The target is a transcriptional regulator from Oxalobacteraceae, or possibly one domain of it.

Target sequence: MHTTVEKKAFSERLRASLADTIPPITTASELARQFSLRYENGSITPGAVRKWWHGEVIPADDKLEVLAQWLNVPKHWLRYGDAPKNRRGESPSEAATPEEVVLLQRWRELPAGRRKILMALLADLGKDI

Starting minibinder sequence: SRRETLRELFRREPVAQILMRYFYRRYKGRIPGIEALTSYAAIADRLADFLVERAEAAERAAQ

Modelled complex:
Amino acid sequence: MHTTVEKKAFSERLRASLADTIPPITTASELARQFSLRYENGSITPGAVRKWWHGEVIPADDKLEVLAQWLNVPKHWLRYGDAPKNRRGESPSEAATPEEVVLLQRWRELPAGRRKILMALLADLGKDI
Amino acid sequence: SRRETLRELFRREPVAQILMRYFYRRYKGRIPGIEALTSYAAIADRLADFLVERAEAAERAAQ
């Protein structure tokens, strides 16, 4: 059983993550459509998905995995909000954001040549002030 | 080619997909029609093309 506070907080993280997609997803109906395209392990009704958007239900683990992988956020953060504390009481202001955690993980997986291309683009982006 | 490489990066690499949010937000106002596109792949290709053209123009201006 999940509290109303937990369900509302989940919905807020989900909606914030969806607003950062390209193109942005800003409605419950679009979430339902896009999730259904990605959920190949079974069936789910659009109404069930819209309940996640409205903070009425927190999805089961298999659906959380699809959401986390699609939205490039850690599953634990999406479900619970706080990253687990790292080793020793590091302050929340020093903790990596959900996006940064995933970015670093995937950055480390890139071949060096592809990292160099992205670094050049990022350096150029910083010069567009 | 540089264009094909960057299109592939934005379409396939998770790191580039995360970073594309920042490129999209910065440049969407400078790329005609990009905000009307409804698929990630179409947006990614248009943005990659813009970034390549921009880099090549800067190289020509420096020469």
């Amino acid at each position: 059983m999940h509290t109303t506070v937990e369900k509302k907080a989940f919905s807020e993280r989900l909606r914030a993550s969806l607003a950062d997609t390209i193109p942005p997803i800003t409605t419950a109906s679009e979430l339902a459509r896009q999730f259904s395209l990605r959920y190949e392990n079974g069936s789910i009704t659009p109404g069930a998905v819209r309940k996640w958007w409205h903070g009425e239900v927190i999805p089961a683990d298999d659906k959380l995995e699809v959401l986390a992988q699609w939205l490039n956020v850690p599953k634990h953060w999406l479900r619970y909000g706080d990253a687990p504390k790292n080793r020793r009481g590091e302050s929340p202001s020093e903790a990596a954001t959900p996006e940064e955690v995933v970015l670093l993980q995937r950055w480390r997986e890139l071949p060096a040549g592809r990292r160099k291309i992205l670094m050049a683009l990022l350096a150029d982006l910083g010069k567009d002030i | 080619s540089r264009r094909e490489t960057l299109r592939e990066l934005f379409r396939r690499e998770p790191v580039a997909q995360i970073l594309m949010r920042y490129f999209y937000r910065r440049y969407k106002g400078r790329i005609p029609g990009i905000e009307a596109l409804t698929s990630y792949a179409a947006i990614a290709d248009r943005l990659a093309d813009f970034l390549v053209e921009r880099a090549e123009a800067a190289e020509r201006a420096a020469q």

Nothing here rests on measurement; structures and outcomes alike are predictions.

The first mutant makes the change V15R in the starting design, our initial template. V15, in the binder's second helix, nestles among target L103, R106, W107 and L110. The mutant underperforms in silico, and no reliable bound structure emerges. A long, charged arginine probably fits poorly in this largely nonpolar pocket beside the target's own arginine.

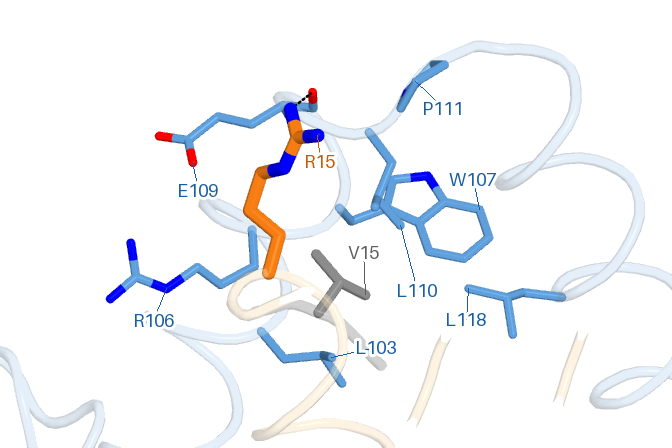
V15R near target L103, R106, W107 and L110, with the old side chain gray, the new one orange and target residues blue. In every panel, a dashed line is a polar contact in that particular model; the text goes by what most predictions agree on, which may be fewer bonds.

Y24W enlarges a second-helix ring that rests against target I22. The result is level with the template, which stays. Tryptophan meets the same isoleucine, so its extra surface seems to add little.

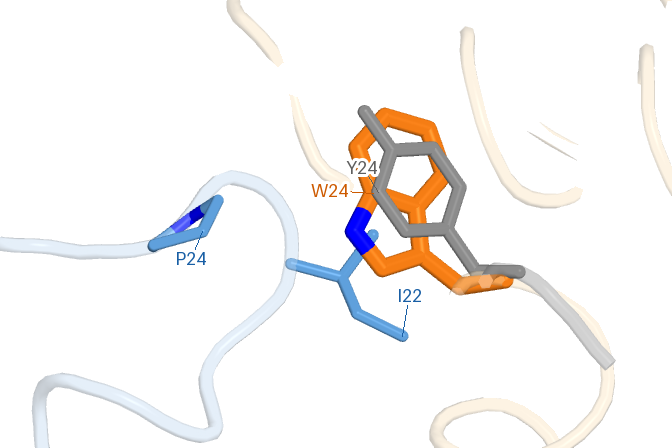
Y24W with target I22 and P24.

A16D+F23Y alters two second-helix residues: A16 touches target L118, and F23 lies against target L121, L122 and L125. The pair underperforms in silico, leaving the binder's placement uncertain. Burying a carboxylate or a hydroxyl among leucines could be costly, and either change may be responsible.

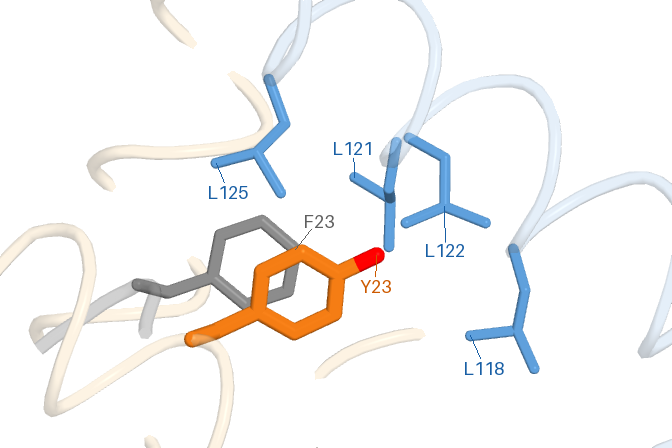
F23Y with target L118, L121, L122 and L125.

In T5F+Y22I, the first-helix threonine only grazes target I117, while the second-helix tyrosine leans on target E99 and hydrogen-bonds to it. This mutant underperforms in silico and yields no dependable complex. Added bulk at position 5 or a poor fit for isoleucine at 22 might explain it.

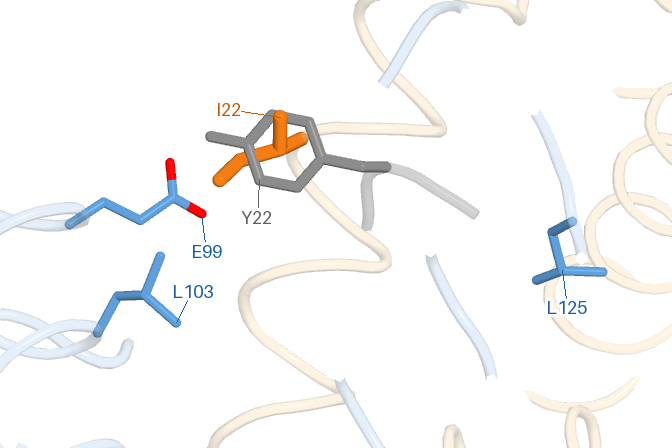
Y22I with target E99, L103 and L125.

A16M+Y24E replaces the alanine beside target L118 and the tyrosine on target I22. In silico, it underperforms the template, with no clear binding arrangement. Methionine may crowd the interface, or glutamate may cover the isoleucine poorly.

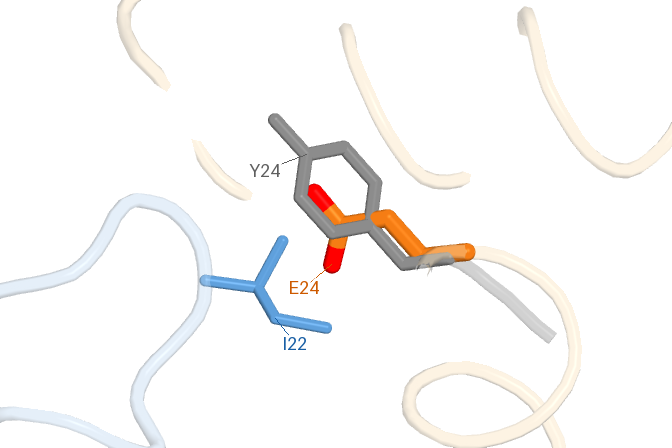
Y24E, overlaid on the template's pose, with target I22.

P14L removes the proline that opens the second helix and contacts target R106. The change underperforms in silico, and its contacts cannot be assigned. Proline often suits the start of a helix, so its rigidity may help position the neighboring V15.

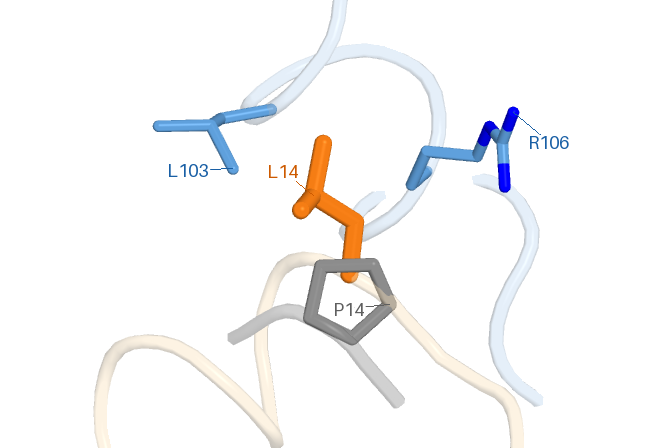
P14L with target L103 and R106.

A16I changes only the alanine facing target L118. It underperforms in silico, without a trustworthy docked structure. Since isoleucine is also nonpolar, size is the likely problem, consistent with the earlier aspartate and methionine mutants.

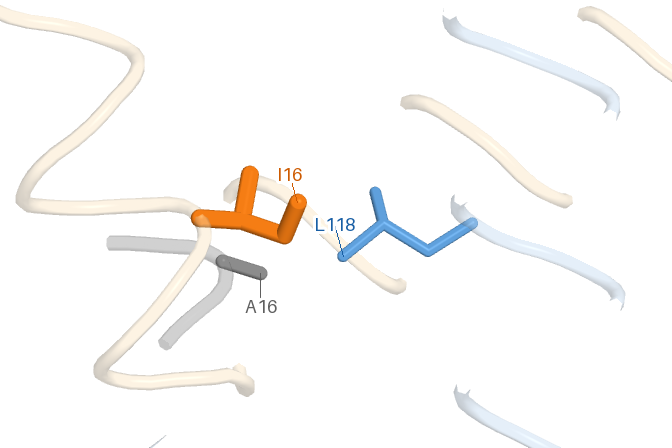
A16I with target L118.

R21K exchanges one positive residue for another in the second helix. The arginine hydrogen-bonds to the target backbone at D20 and L71, touches target D20 and I22, and forms a salt bridge with target E99. The mutant outperforms the template in silico and replaces it. Lysine still touches I22 and now forms salt bridges with both D20 and E99, suggesting that its compact charged tip fits well between these acids. Nearby, binder R25 gains a hydrogen bond to the D20 backbone, while binder Y22 loses its hold on E99 and binder E13 stops resting against target R114.

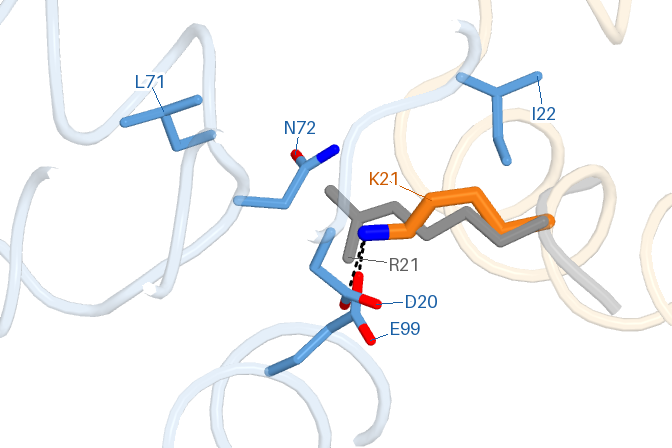
R21K with target D20, I22, L71 and E99.

On the template carrying K21, Y24F strips the hydroxyl from the ring covering target I22. The prediction hardly moves, and tyrosine is retained. Phenylalanine preserves the contact, implying that the hydroxyl is dispensable.

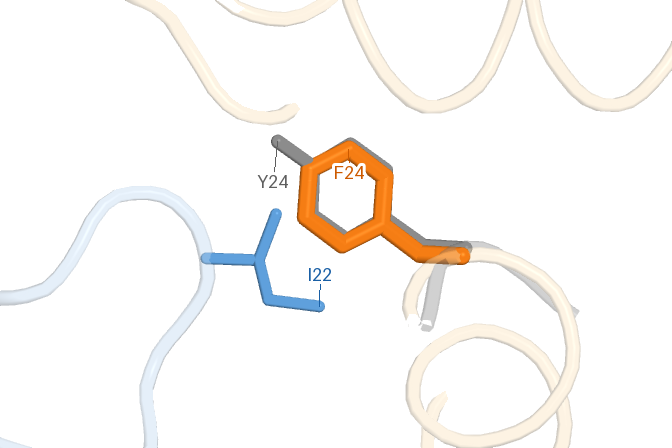
Y24F with target I22.

R54L replaces a third-helix arginine that forms salt bridges with target D124 and D128. The leucine mutant underperforms in silico and cannot be placed with confidence. Losing the positive charge opposite this acidic patch is a plausible cause.

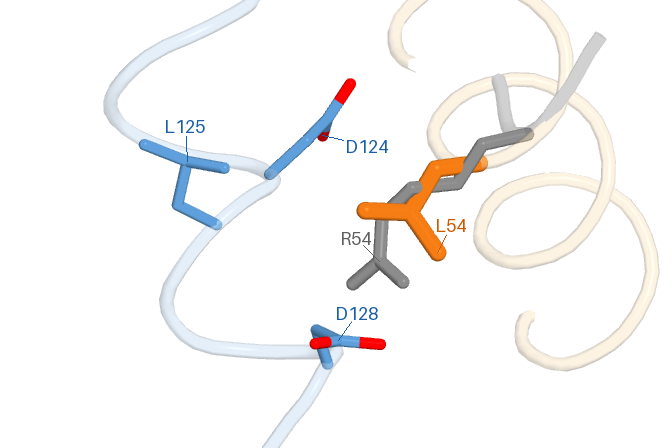
R54L with target D124, L125 and D128.

R30K shortens a second-helix side chain that pairs with the charge of target D128. It performs about as well as the template, which keeps R30. Lysine makes no lasting target contact, so this salt bridge appears to contribute little.

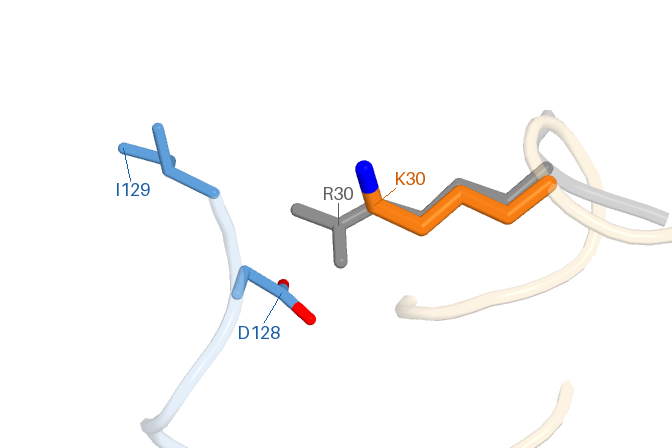
R30K with target D128 and I129.

Y22P puts proline within the second helix, where the tyrosine now only brushes target E99. It outperforms the template in silico and is carried forward with K21. Proline has no persistent contact of its own, but binder F10, K21 and Y40 settle against target L121, E99 and I22, respectively. Binder L6 leaves L121, and binder R25 loses its hydrogen bond to the target backbone. Proline can bend a helix, so the benefit may come from reseating the binder.

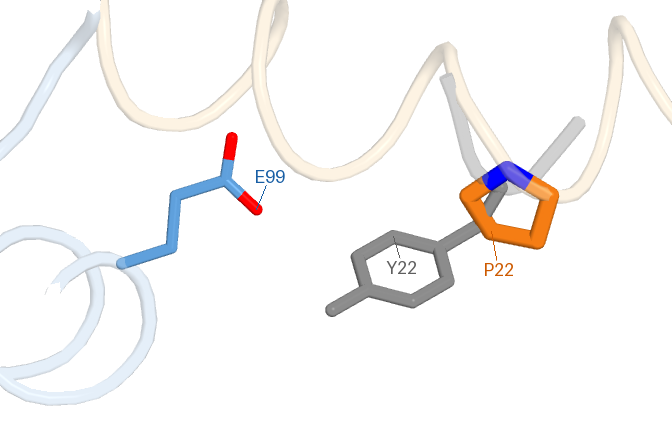
Y22P with target E99.

V15L adds a carbon to the valine enclosed by target L103, R106, W107, L110 and, in this template, L118. The mutant underperforms in silico by a wide margin, with no credible bound model. Together with V15R, this suggests a pocket too tight for longer side chains, even nonpolar ones.

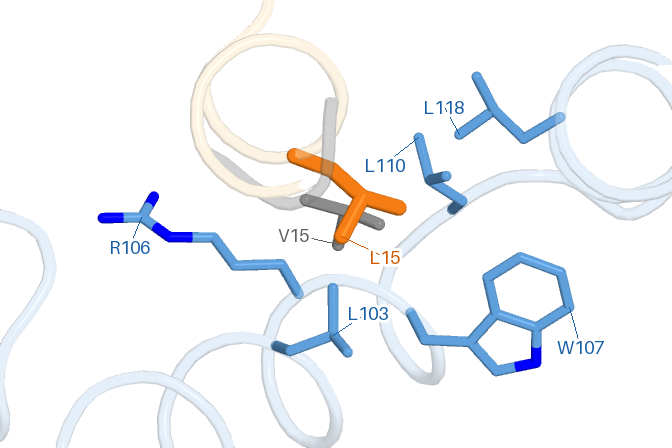
V15L with target L103, R106, W107, L110 and L118.

E13H+A16G changes a loop glutamate lying against target L110 and the alanine that now scarcely reaches target L118. The pair greatly outperforms the template in silico, and both changes join K21 and P22. Histidine keeps the L110 contact, while glycine has no stable partner. Binder L6 takes over from F10 at target L121, V15 loses target L118, and K21 sits less closely against target E99. Removing bulk at 16 may let the helix seat better, but replacing the charge at 13 could matter too, and neither change is tested alone.

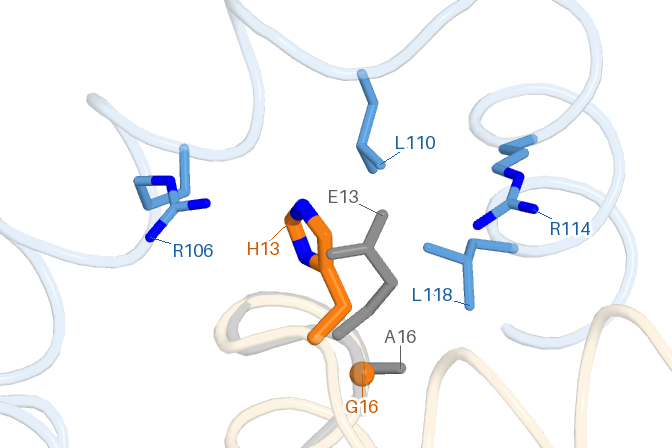
E13H+A16G with target R106, L110, R114 and L118.

R54K substitutes lysine for the arginine bridging target D124 and D128. The outcome is essentially unchanged, so arginine stays. Lysine pairs only with D128, and binder R30 loses its bridge to that residue. Set beside R54L, this suggests that positive charge matters more than the exact pairing.

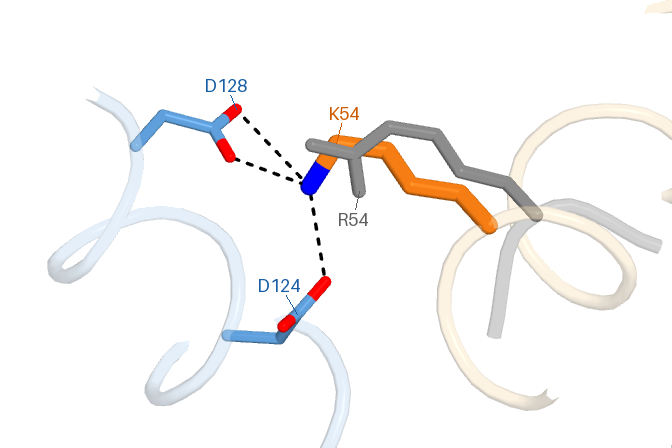
R54K with target D124 and D128.

R2E reverses the charge of a first-helix residue that just skims target I117. The mutant roughly matches the template and is not kept. Glutamate rests on I117, binder K21 and Y40 gain contact with target D20 and I22, respectively, and binder R26 hydrogen-bonds to the backbone of target L125. Extra contacts evidently need not improve a prediction.

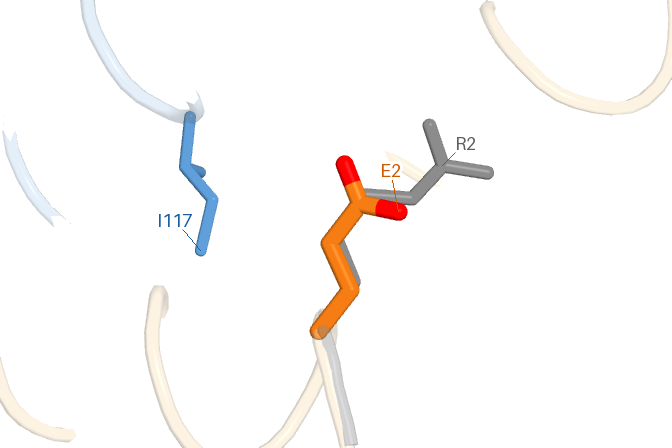
R2E with target I117.

H13F+Q17L replaces the loop histidine on target L110 and a second-helix glutamine hydrogen-bonded to target N72. In silico the pair underperforms severely, and its binding geometry is unresolved. Leucine's side chain cannot make that hydrogen bond, a possible cause, although phenylalanine may also disturb the loop.

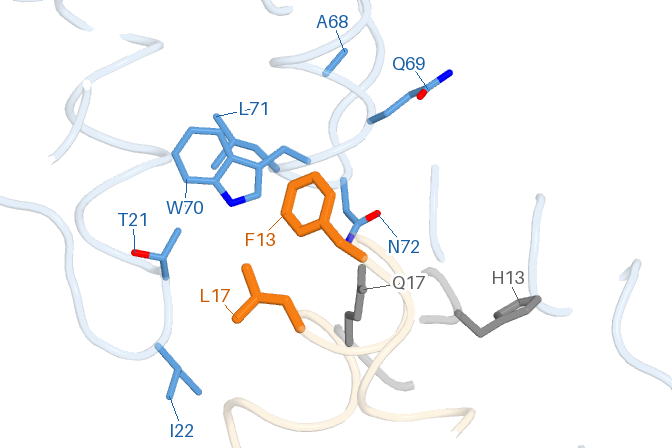
H13F+Q17L, overlaid on the template's pose, with target I22, W70, L71 and N72.

I18Y introduces a ring in the second helix, where isoleucine fits against target N72, E99, V102 and L103. The mutant heavily underperforms in silico. Tyrosine retains only E99 and L103, and binder L19 loses L103, although binder H13, P14 and K21 pick up contacts with target R106, N72 and D20, respectively. The ring is probably too bulky for the isoleucine's niche.

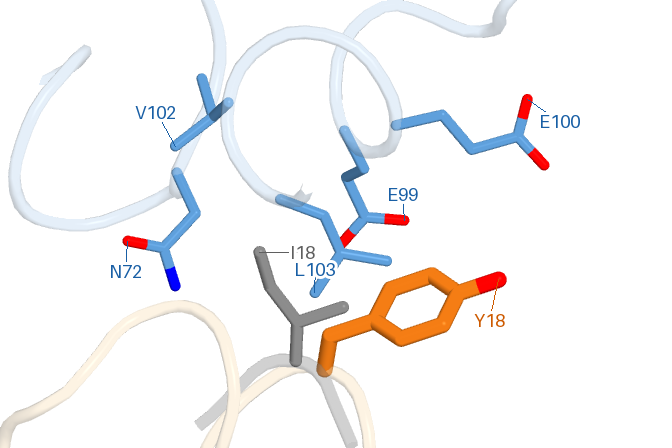
I18Y with target N72, E99, V102 and L103.

The best design carries E13H+A16G+R21K+Y22P. It far outperforms the starting design in silico, and its interface is confidently predicted.

Final sequence: SRRETLRELFRRHPVGQILMKPFYRRYKGRIPGIEALTSYAAIADRLADFLVERAEAAERAAQ

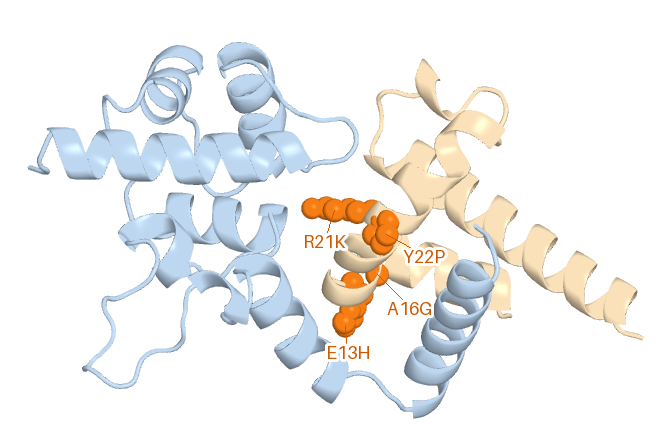
The final complex, with the target pale blue, the binder pale orange and side chains that differ from the start as orange spheres.

For this target, the predictions favor a closely fitted nonpolar face on the binder's second helix. V15, I18, L19 and F23 cover a leucine-rich target surface that includes L103, L110, L118, L122 and L125, with support from binder L6 and L9. Valine is preferred at 15 and isoleucine at 18, and position 16 appears to need a very small residue. Proline is favored at 14 and 22, perhaps for backbone shape, while any of the three aromatic residues tried at 24 can cover target I22.

Around that face, the predictions favor lysine at 21, between target D20 and E99, and a positive residue at 54, opposite target D124 and D128. Binder H13 and Q17 are worth keeping, though the evidence comes only from paired changes, and positions 2 and 30 look more tolerant. The changes to avoid for predicted binding are those that enlarge positions 15, 16 or 18 or remove the charge at 54, and possibly those that push polar groups against the target's leucines.